Swapping side chains on a minibinder for a Flavobacterium toxin

The starting design is a minibinder with two helices. It lays the first across its target, the toxin component of a Flavobacterium sp. toxin-antitoxin system (possibly just one domain of it).

Target: MIIADENIPVPIIEKLRLANIETFSVFDNLRGISDKEIIEFAQNPPKIILTEDKDFGDLVFAYNQKKVSVILLRYHYLELEKIESILINFLQNHIVEEHSFIVITSKNIRIRKF

Starting design: PPTPAELEQLDHDRMGLVLGIVKQEMRINDLDDAIESGAPGSLAEMARTIADLERKVAANEARIAEIEARMAQ

In silico complex, binder last:
Amino acid sequence: MIIADENIPVPIIEKLRLANIETFSVFDNLRGISDKEIIEFAQNPPKIILTEDKDFGDLVFAYNQKKVSVILLRYHYLELEKIESILINFLQNHIVEEHSFIVITSKNIRIRKF
Amino acid sequence: PPTPAELEQLDHDRMGLVLGIVKQEMRINDLDDAIESGAPGSLAEMARTIADLERKVAANEARIAEIEARMAQ
């Protein structure tokens, strides 16, 4: 299950659901929840947090969370459709291991085991 | 061999280095984008900064490997 942070564009959430990727929208369901609370929600069972906040890694490190994986999207707004396709292709063709920090751009995907 | 407390500290140190690499790689991507887009500024300075960041990534990868070897004892 993907947990989409409050700032993830609706078109990305819609494309994930059309691809049969279970996606929980913080904006729609838990608006105003803190980043710490998102991390806590994502631990049990372990989930993947989808975010555009470059500082989210600092929070995962500070809270010493070992069950959470993060996908950080970094793209120019004109590349929205491209990043959607890259993200969905990645999720359909890869198993995201626990404790992964993944940065997806329009040019590359970098995976680091945390 | 490391004690359980030492293993936890080594793992914590390793995670901090991994986060450092993630940040350095994001800066490299941003500079690569600036170069490709023709952003104002010195291309030579941006290229030098990328090279410095790549050296930091390599140094941190070596430190992670050292920590991982100690954790595996």
């Amino acid at each position: 299950m993907i947990i989409a942070d409050e700032n993830i564009p609706v078109p990305i959430i819609e494309k994930l659901r059309l691809a049969n990727i279970e996606t929980f929208s913080v904006f729609d369901n838990l608006r105003g929840i803190s980043d710490k609370e998102i991390i806590e929600f994502a631990q049990n069972p372990p989930k993947i947090i989808l975010t555009e906040d470059k500082d989210f890694g600092d929070l995962v490190f500070a809270y010493n969370q070992k069950k959470v994986s993060v996908i950080l999207l970094r793209y120019h707004y004109l590349e929205l459709e491209k990043i959607e396709s890259i993200l969905i292709n990645f999720l359909q063709n890869h198993i995201v291991e626990e404790h992964s920090f993944i940065v997806i751009t329009s040019k590359n995907i970098r995976i680091r085991k945390f | 061999p490391p004690t359980p407390a030492e293993l936890e500290q080594l793992d914590h140190d390793r995670m901090g280095l991994v986060l450092g690499i993630v940040k350095q790689e994001m800066r490299i991507n941003d500079l690569d984008d600036a170069i490709e887009s023709g952003a104002p500024g010195s291309l030579a300075e941006m290229a030098r900064t990328i090279a410095d960041l790549e050296r930091k990534v390599a140094a941190n990868e070596a430190r992670i490997a050292e920590i991982e070897a100690r954790m595996a004892q």

The binder's M15, V18, L19 and V22 meet a nonpolar patch formed by the target's F61, F101 and F114. Around them, binder carboxylates pair with the target's lysines and arginines, and the binder's K23 pairs with the target's D58. All structures and changes in binding here are computed, and no measurement has confirmed them. Each trial alters the current lead, initially the starting design.

Trial 1. Q: Is the predicted effect of V18W on affinity enhancing, neutral or detrimental? A: Strongly detrimental. The binder's V18 rests against the target's F114, but with tryptophan no reliable bound arrangement emerges. The large ring probably lacks room.

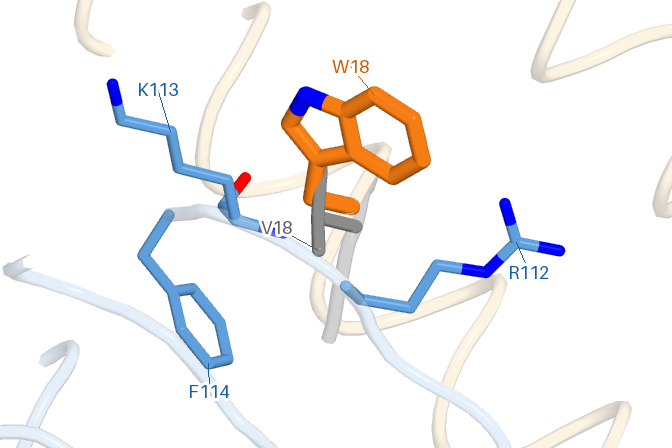
V18W beside the target's R112, K113 and F114, with the old side chain gray, the new one orange and target residues blue. Each close-up shows one of several predicted models, with close polar atoms joined by dashes; the text follows the consensus of the predictions, so the two can differ.

Trial 2. Q: Does V22Y undermine what the current lead does well? A: Yes, predicted binding falls sharply. Valine nestles against the target's F101 and R112, whereas the tyrosine design cannot be placed with confidence. A long aromatic side chain may prop the helix away.

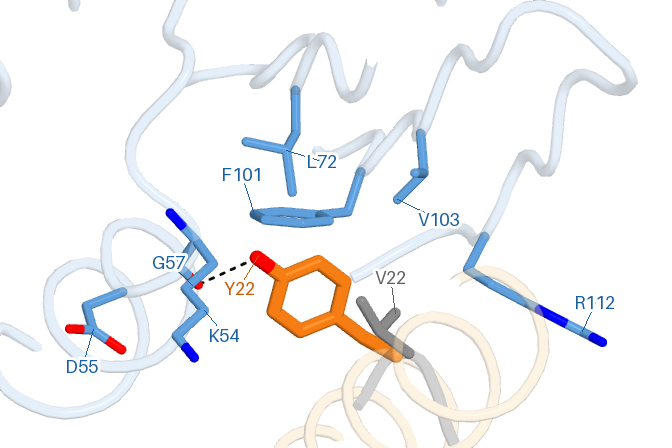
V22Y among target residues including L72, F101, V103 and R112.

Trial 3. Q: Would D30S leave the binder binding any differently? A: Yes, far more weakly, by prediction. The binder's D30 forms a salt bridge with the target's R74. Serine, shorter and uncharged, only grazes that arginine, suggesting that the charge pair matters.

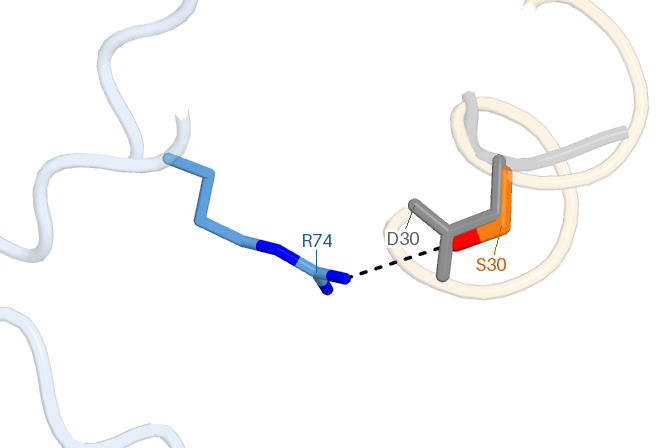
D30S beside the target's R74.

Trial 4. Q: How would you classify the predicted effect of D30V? A: Strongly detrimental. Valine gives up the bridge to the target's R74 and finds no lasting contact. Neither a small polar group nor a nonpolar one seems able to replace the carboxylate.

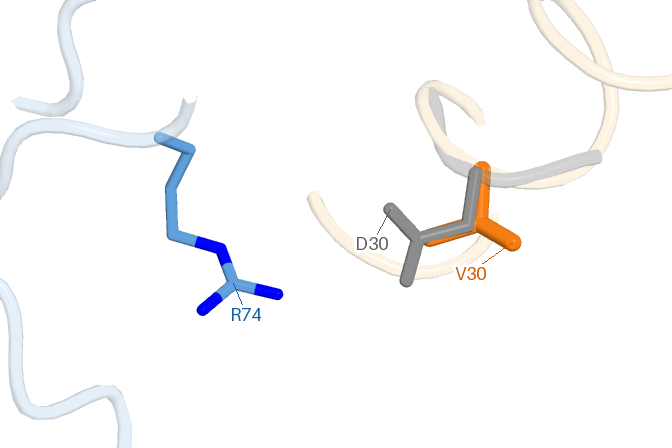
D30V with the target's R74.

Trial 5. Q: Do L19T and D33E together undermine the current lead? A: Yes, they weaken predicted binding. Leucine lies against the target's G57, D58, F61 and F114, while threonine merely brushes the first three. Glutamate keeps the charge at binder position 33 but loses the bridge to the target's K107. The binder's R14 gains packing on the target's F114. This trial alone cannot divide the blame.

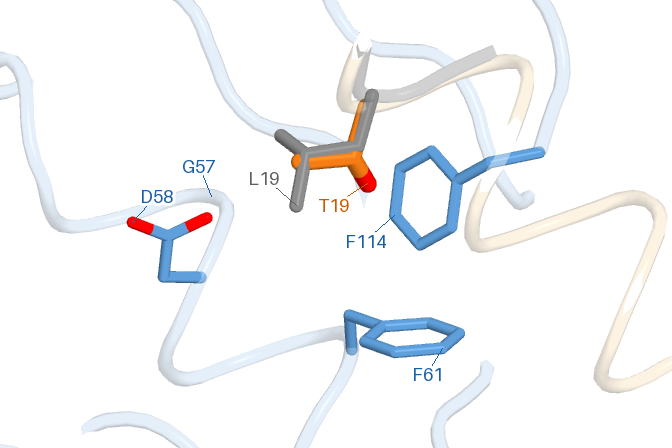
L19T with the target's G57, D58, F61 and F114.

Trial 6. Q: Would L19A with K23Q change how strongly the binder holds on? A: No, the prediction is essentially unchanged. Alanine retains only the target's F61, and glutamine trades the salt bridge to the target's D58 for a hydrogen bond. The binder's V18 and V22 now reach F61, perhaps compensating, although its H12 loses that ring and its R14 loses hydrogen bonds to the target's backbone.

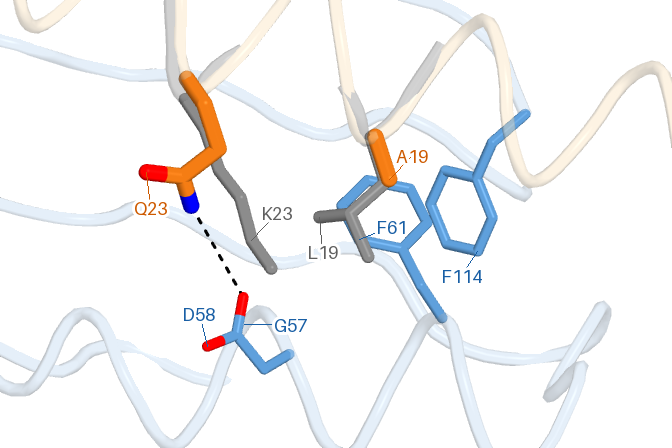
L19A and K23Q, with the target's G57, D58, F61 and F114.

Trial 7. Q: Is H12Q predicted to be enhancing, neutral or detrimental? A: Neutral. Histidine leans on the target's F61, whereas glutamine hydrogen-bonds to the target's N64. The binder's R14 also loses its bond to the target's K113 backbone. The exchange appears roughly even, and the current lead stays.

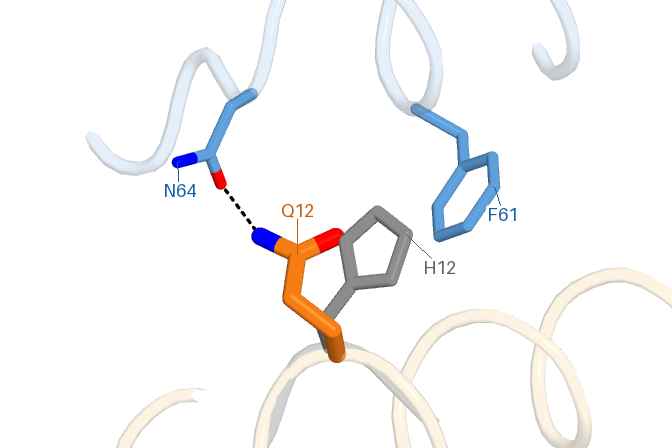
H12Q near the target's F61 and N64.

Trial 8. Q: Does L19T alone undermine the current lead? A: Yes, predicted binding weakens. Leucine's packing gives way to glancing contact with the target's D58, F61 and F114. Since alanine was tolerated alongside K23Q, size is probably not the whole explanation. Threonine brings a hydroxyl to a largely nonpolar spot, and its branching next to the backbone may suit this helical position poorly.

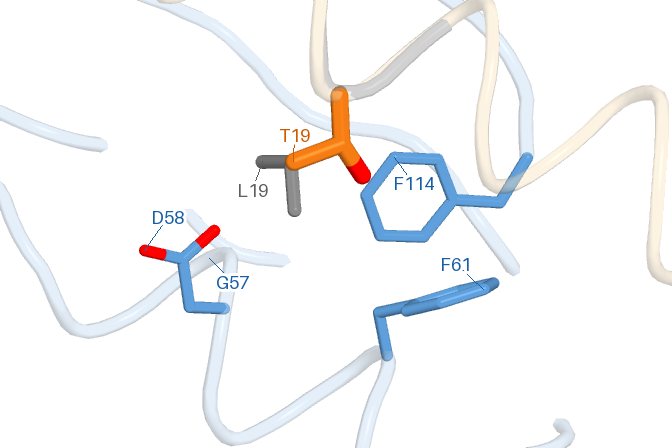
L19T alone, with the target's G57, D58, F61 and F114.

Trial 9. Q: Would V18G with L19F alter binding? A: Yes, it is modelled as much weaker. Glycine nearly loses valine's contact with the target's F114, while phenylalanine keeps leucine's partners except the target's D58. Hydrogen bonds from the binder's R14 to the target's F114, and its N29 to the target's N108, also disappear. Glycine removes packing and tends to loosen helices, making it a plausible but unproven cause.

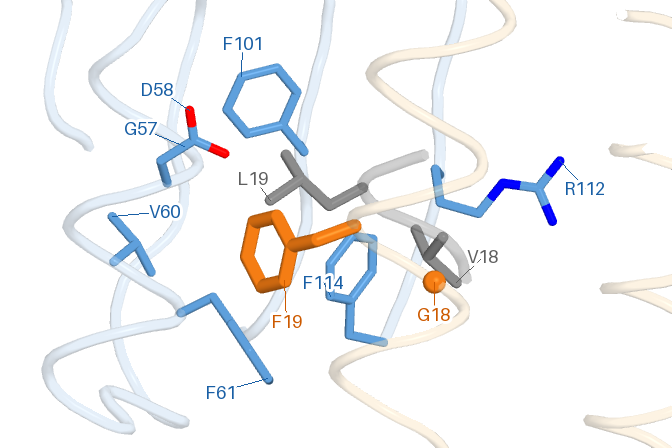
V18G and L19F among target residues including F61, F101 and F114.

Trial 10. Q: How would you classify the predicted effect of V18R with M26V? A: Strongly detrimental. Originally V18 touches the target's F114, and M26 its L72 and R74. After the swaps, no dependable complex emerges. Arginine adds bulk and charge at a nonpolar contact and valine shortens methionine's reach, so either could be responsible.

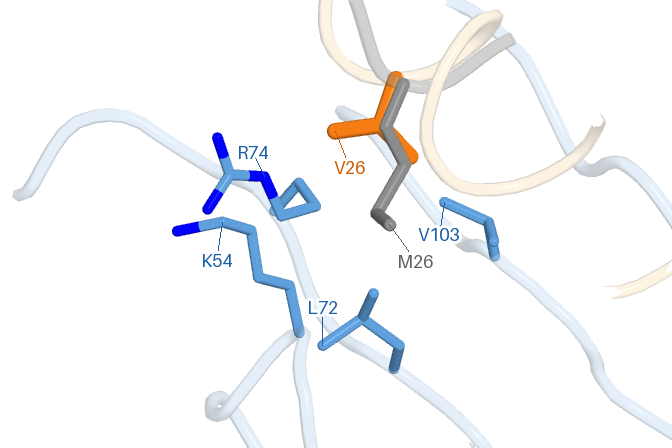
M26V with the target's K54, L72, R74 and V103.

Trial 11. Q: Does L19Y undermine the current lead? A: No, it keeps pace in the prediction. Tyrosine preserves leucine's packing and adds hydrogen bonds to the side chain and backbone of the target's D58, while the binder's M26 reaches the target's V103. However, the binder's D11 loses its bridge to the target's K66, and its R14 loses its bonds to the target's backbone. These changes may cancel, and the swap is not kept.

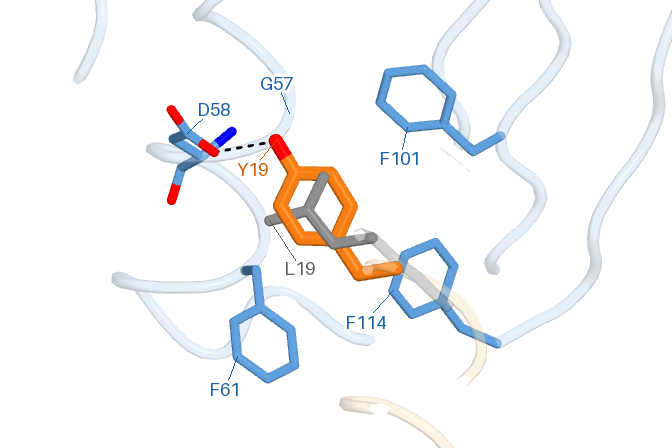
L19Y with the target's G57, D58, F61, F101 and F114.

Trial 12. Q: Would V22N leave the binder binding any differently? A: Yes, far more weakly, as computed. Valine's fit against the target's F101 and R112 gives way to an uncertain placement. Asparagine is similar in size, so burying its polar amide is the likely problem.

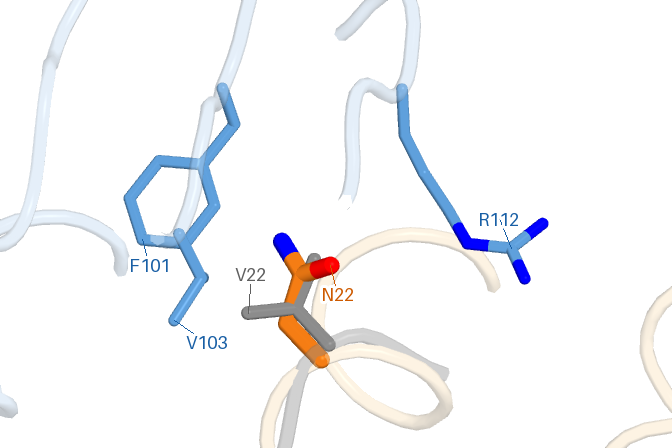
V22N with the target's F101, V103 and R112.

Trial 13. Q: Is the predicted effect of N60H enhancing, neutral or detrimental? A: Neutral. This position lies on the binder's second helix, where neither side chain makes lasting contact with the target. The starting design remains the current lead.

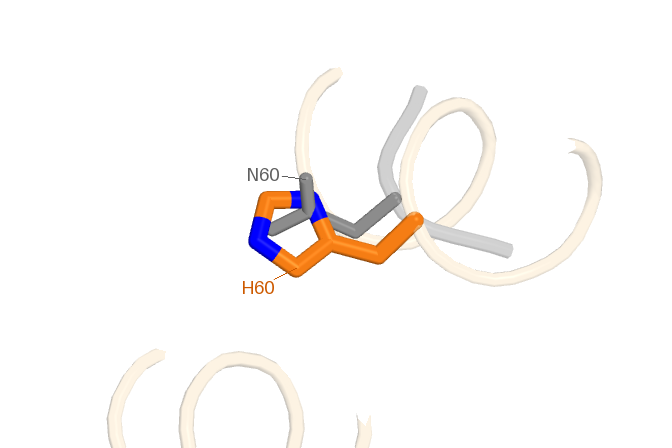
N60H, with no target residue near enough to be drawn.

Trial 14. Q: Do V22I and M71A undermine the current lead? A: No, they improve its predicted binding, and both are carried forward. Isoleucine keeps valine's contacts with the target's F101 and R112, and its extra carbon reaches F114. Binder position 71, on the second helix, has no stable target contact before or after. Fuller packing at position 22 is the likelier explanation, though neither swap is tried alone.

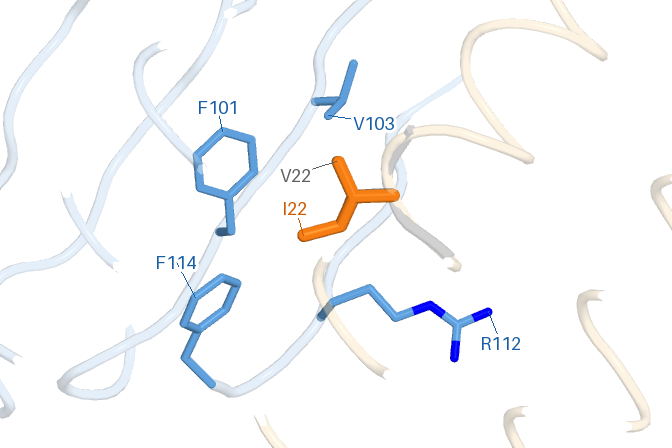
V22I with the target's F101, V103, R112 and F114.

Trial 15. Q: Would I22A with K23R change binding? A: Yes, it is expected to be much weaker. Alanine touches the target's F101 but loses R112 and F114. Arginine preserves lysine's bridge to the target's D58, and the binder's M26 picks up the target's L72. The gap left at position 22 is the more probable cause.

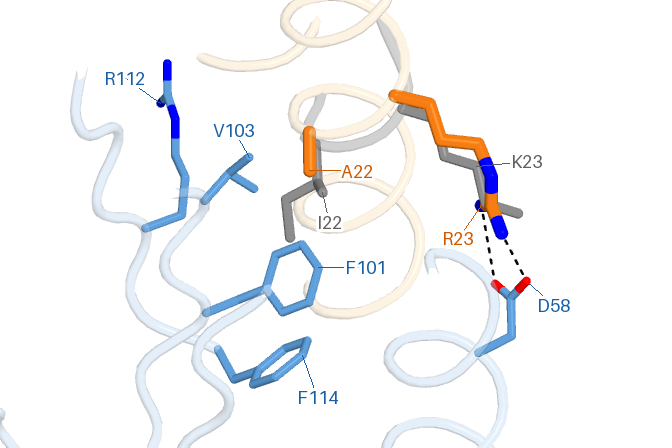
I22A and K23R, with the target's D58, F101, V103, R112 and F114.

Trial 16. Q: How would you classify the predicted effect of N29D? A: Enhancing, and it joins the current lead. Asparagine hydrogen-bonds to the target's N108 and R110. Aspartate, nearly identical in shape, keeps the first bond and turns the second into a salt bridge, which plausibly explains the gain on this positively charged surface. The binder's M15 also gains contact with the target's N64.

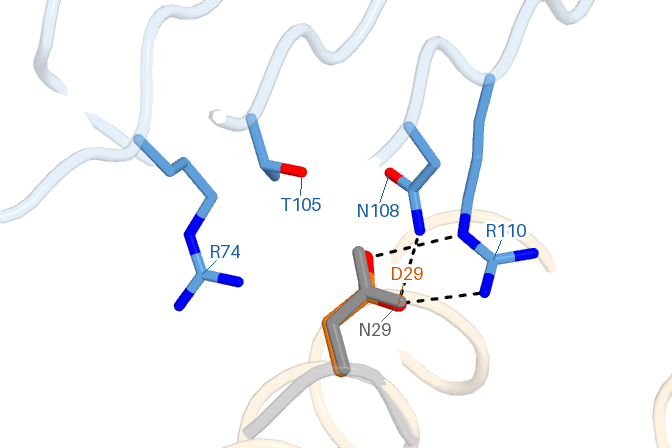
N29D with the target's R74, T105, N108 and R110.

Trial 17. Q: Do R14L and I22L undermine the current lead? A: Yes, predicted binding drops steeply. Binder position 14 trades a hydrogen bond to the target's K113 backbone for packing on its F114. The binder's L22 keeps the target's F101 and R112 but misses F114, which the binder's L19 also loses. Despite new contacts elsewhere, the binder's M26 lets go of the target's K54 and loses its backbone hydrogen bond with R74. Leucine's different branching may fit poorly at 22, but R14L could matter as much.

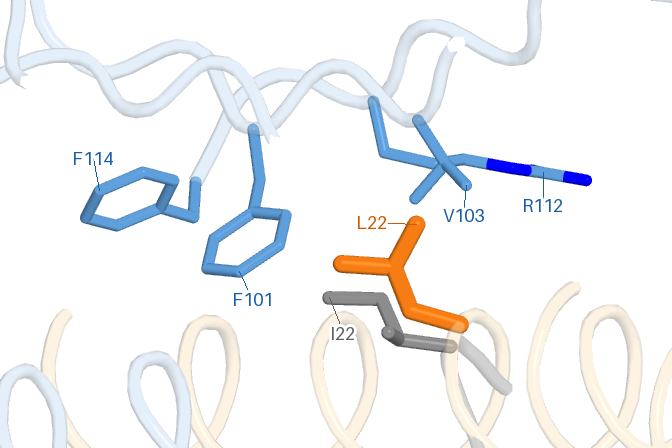
I22L with the target's F101, V103, R112 and F114.

The best design comes from trial 16 and carries V22I, N29D and M71A. Its interface is modelled with confidence, and its predicted binding is far better than the starting design's.

Final design: PPTPAELEQLDHDRMGLVLGIIKQEMRIDDLDDAIESGAPGSLAEMARTIADLERKVAANEARIAEIEARAAQ

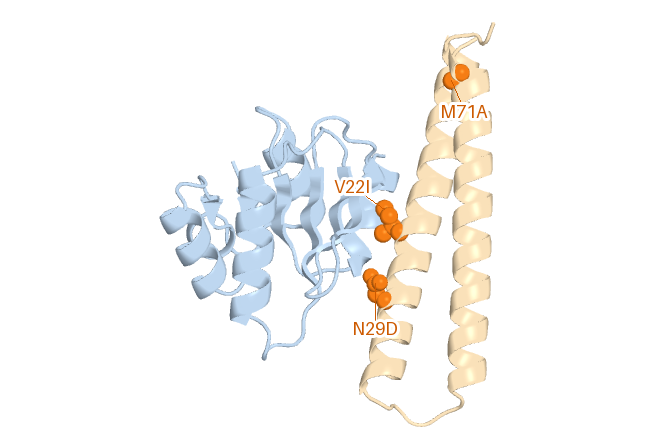
The whole final complex, with the target pale blue, the binder pale orange and side chains that differ from the start as orange spheres.

For this target, the predictions favor a closely fitted nonpolar center on the binder's first helix. Position 22 does best with isoleucine against the target's F101, R112 and F114, and position 18 with valine against F114. Position 19 is more forgiving, accepting leucine, tyrosine or, alongside K23Q, alanine. Methionines at 15 and 26 extend the packing, though neither is tested alone.

Beside that center, the predictions favor aspartates at binder positions 29 and 30, facing the target's R110 and R74. The binder's D11, K23, E25, D33, E36 and E61 supply further salt bridges whose individual worth is unsettled. The computed results argue against tryptophan at 18, threonine at 19, tyrosine or asparagine at 22, and removing the charge at 30. Paired swaps also cast doubt on glycine or arginine at 18 and alanine or leucine at 22.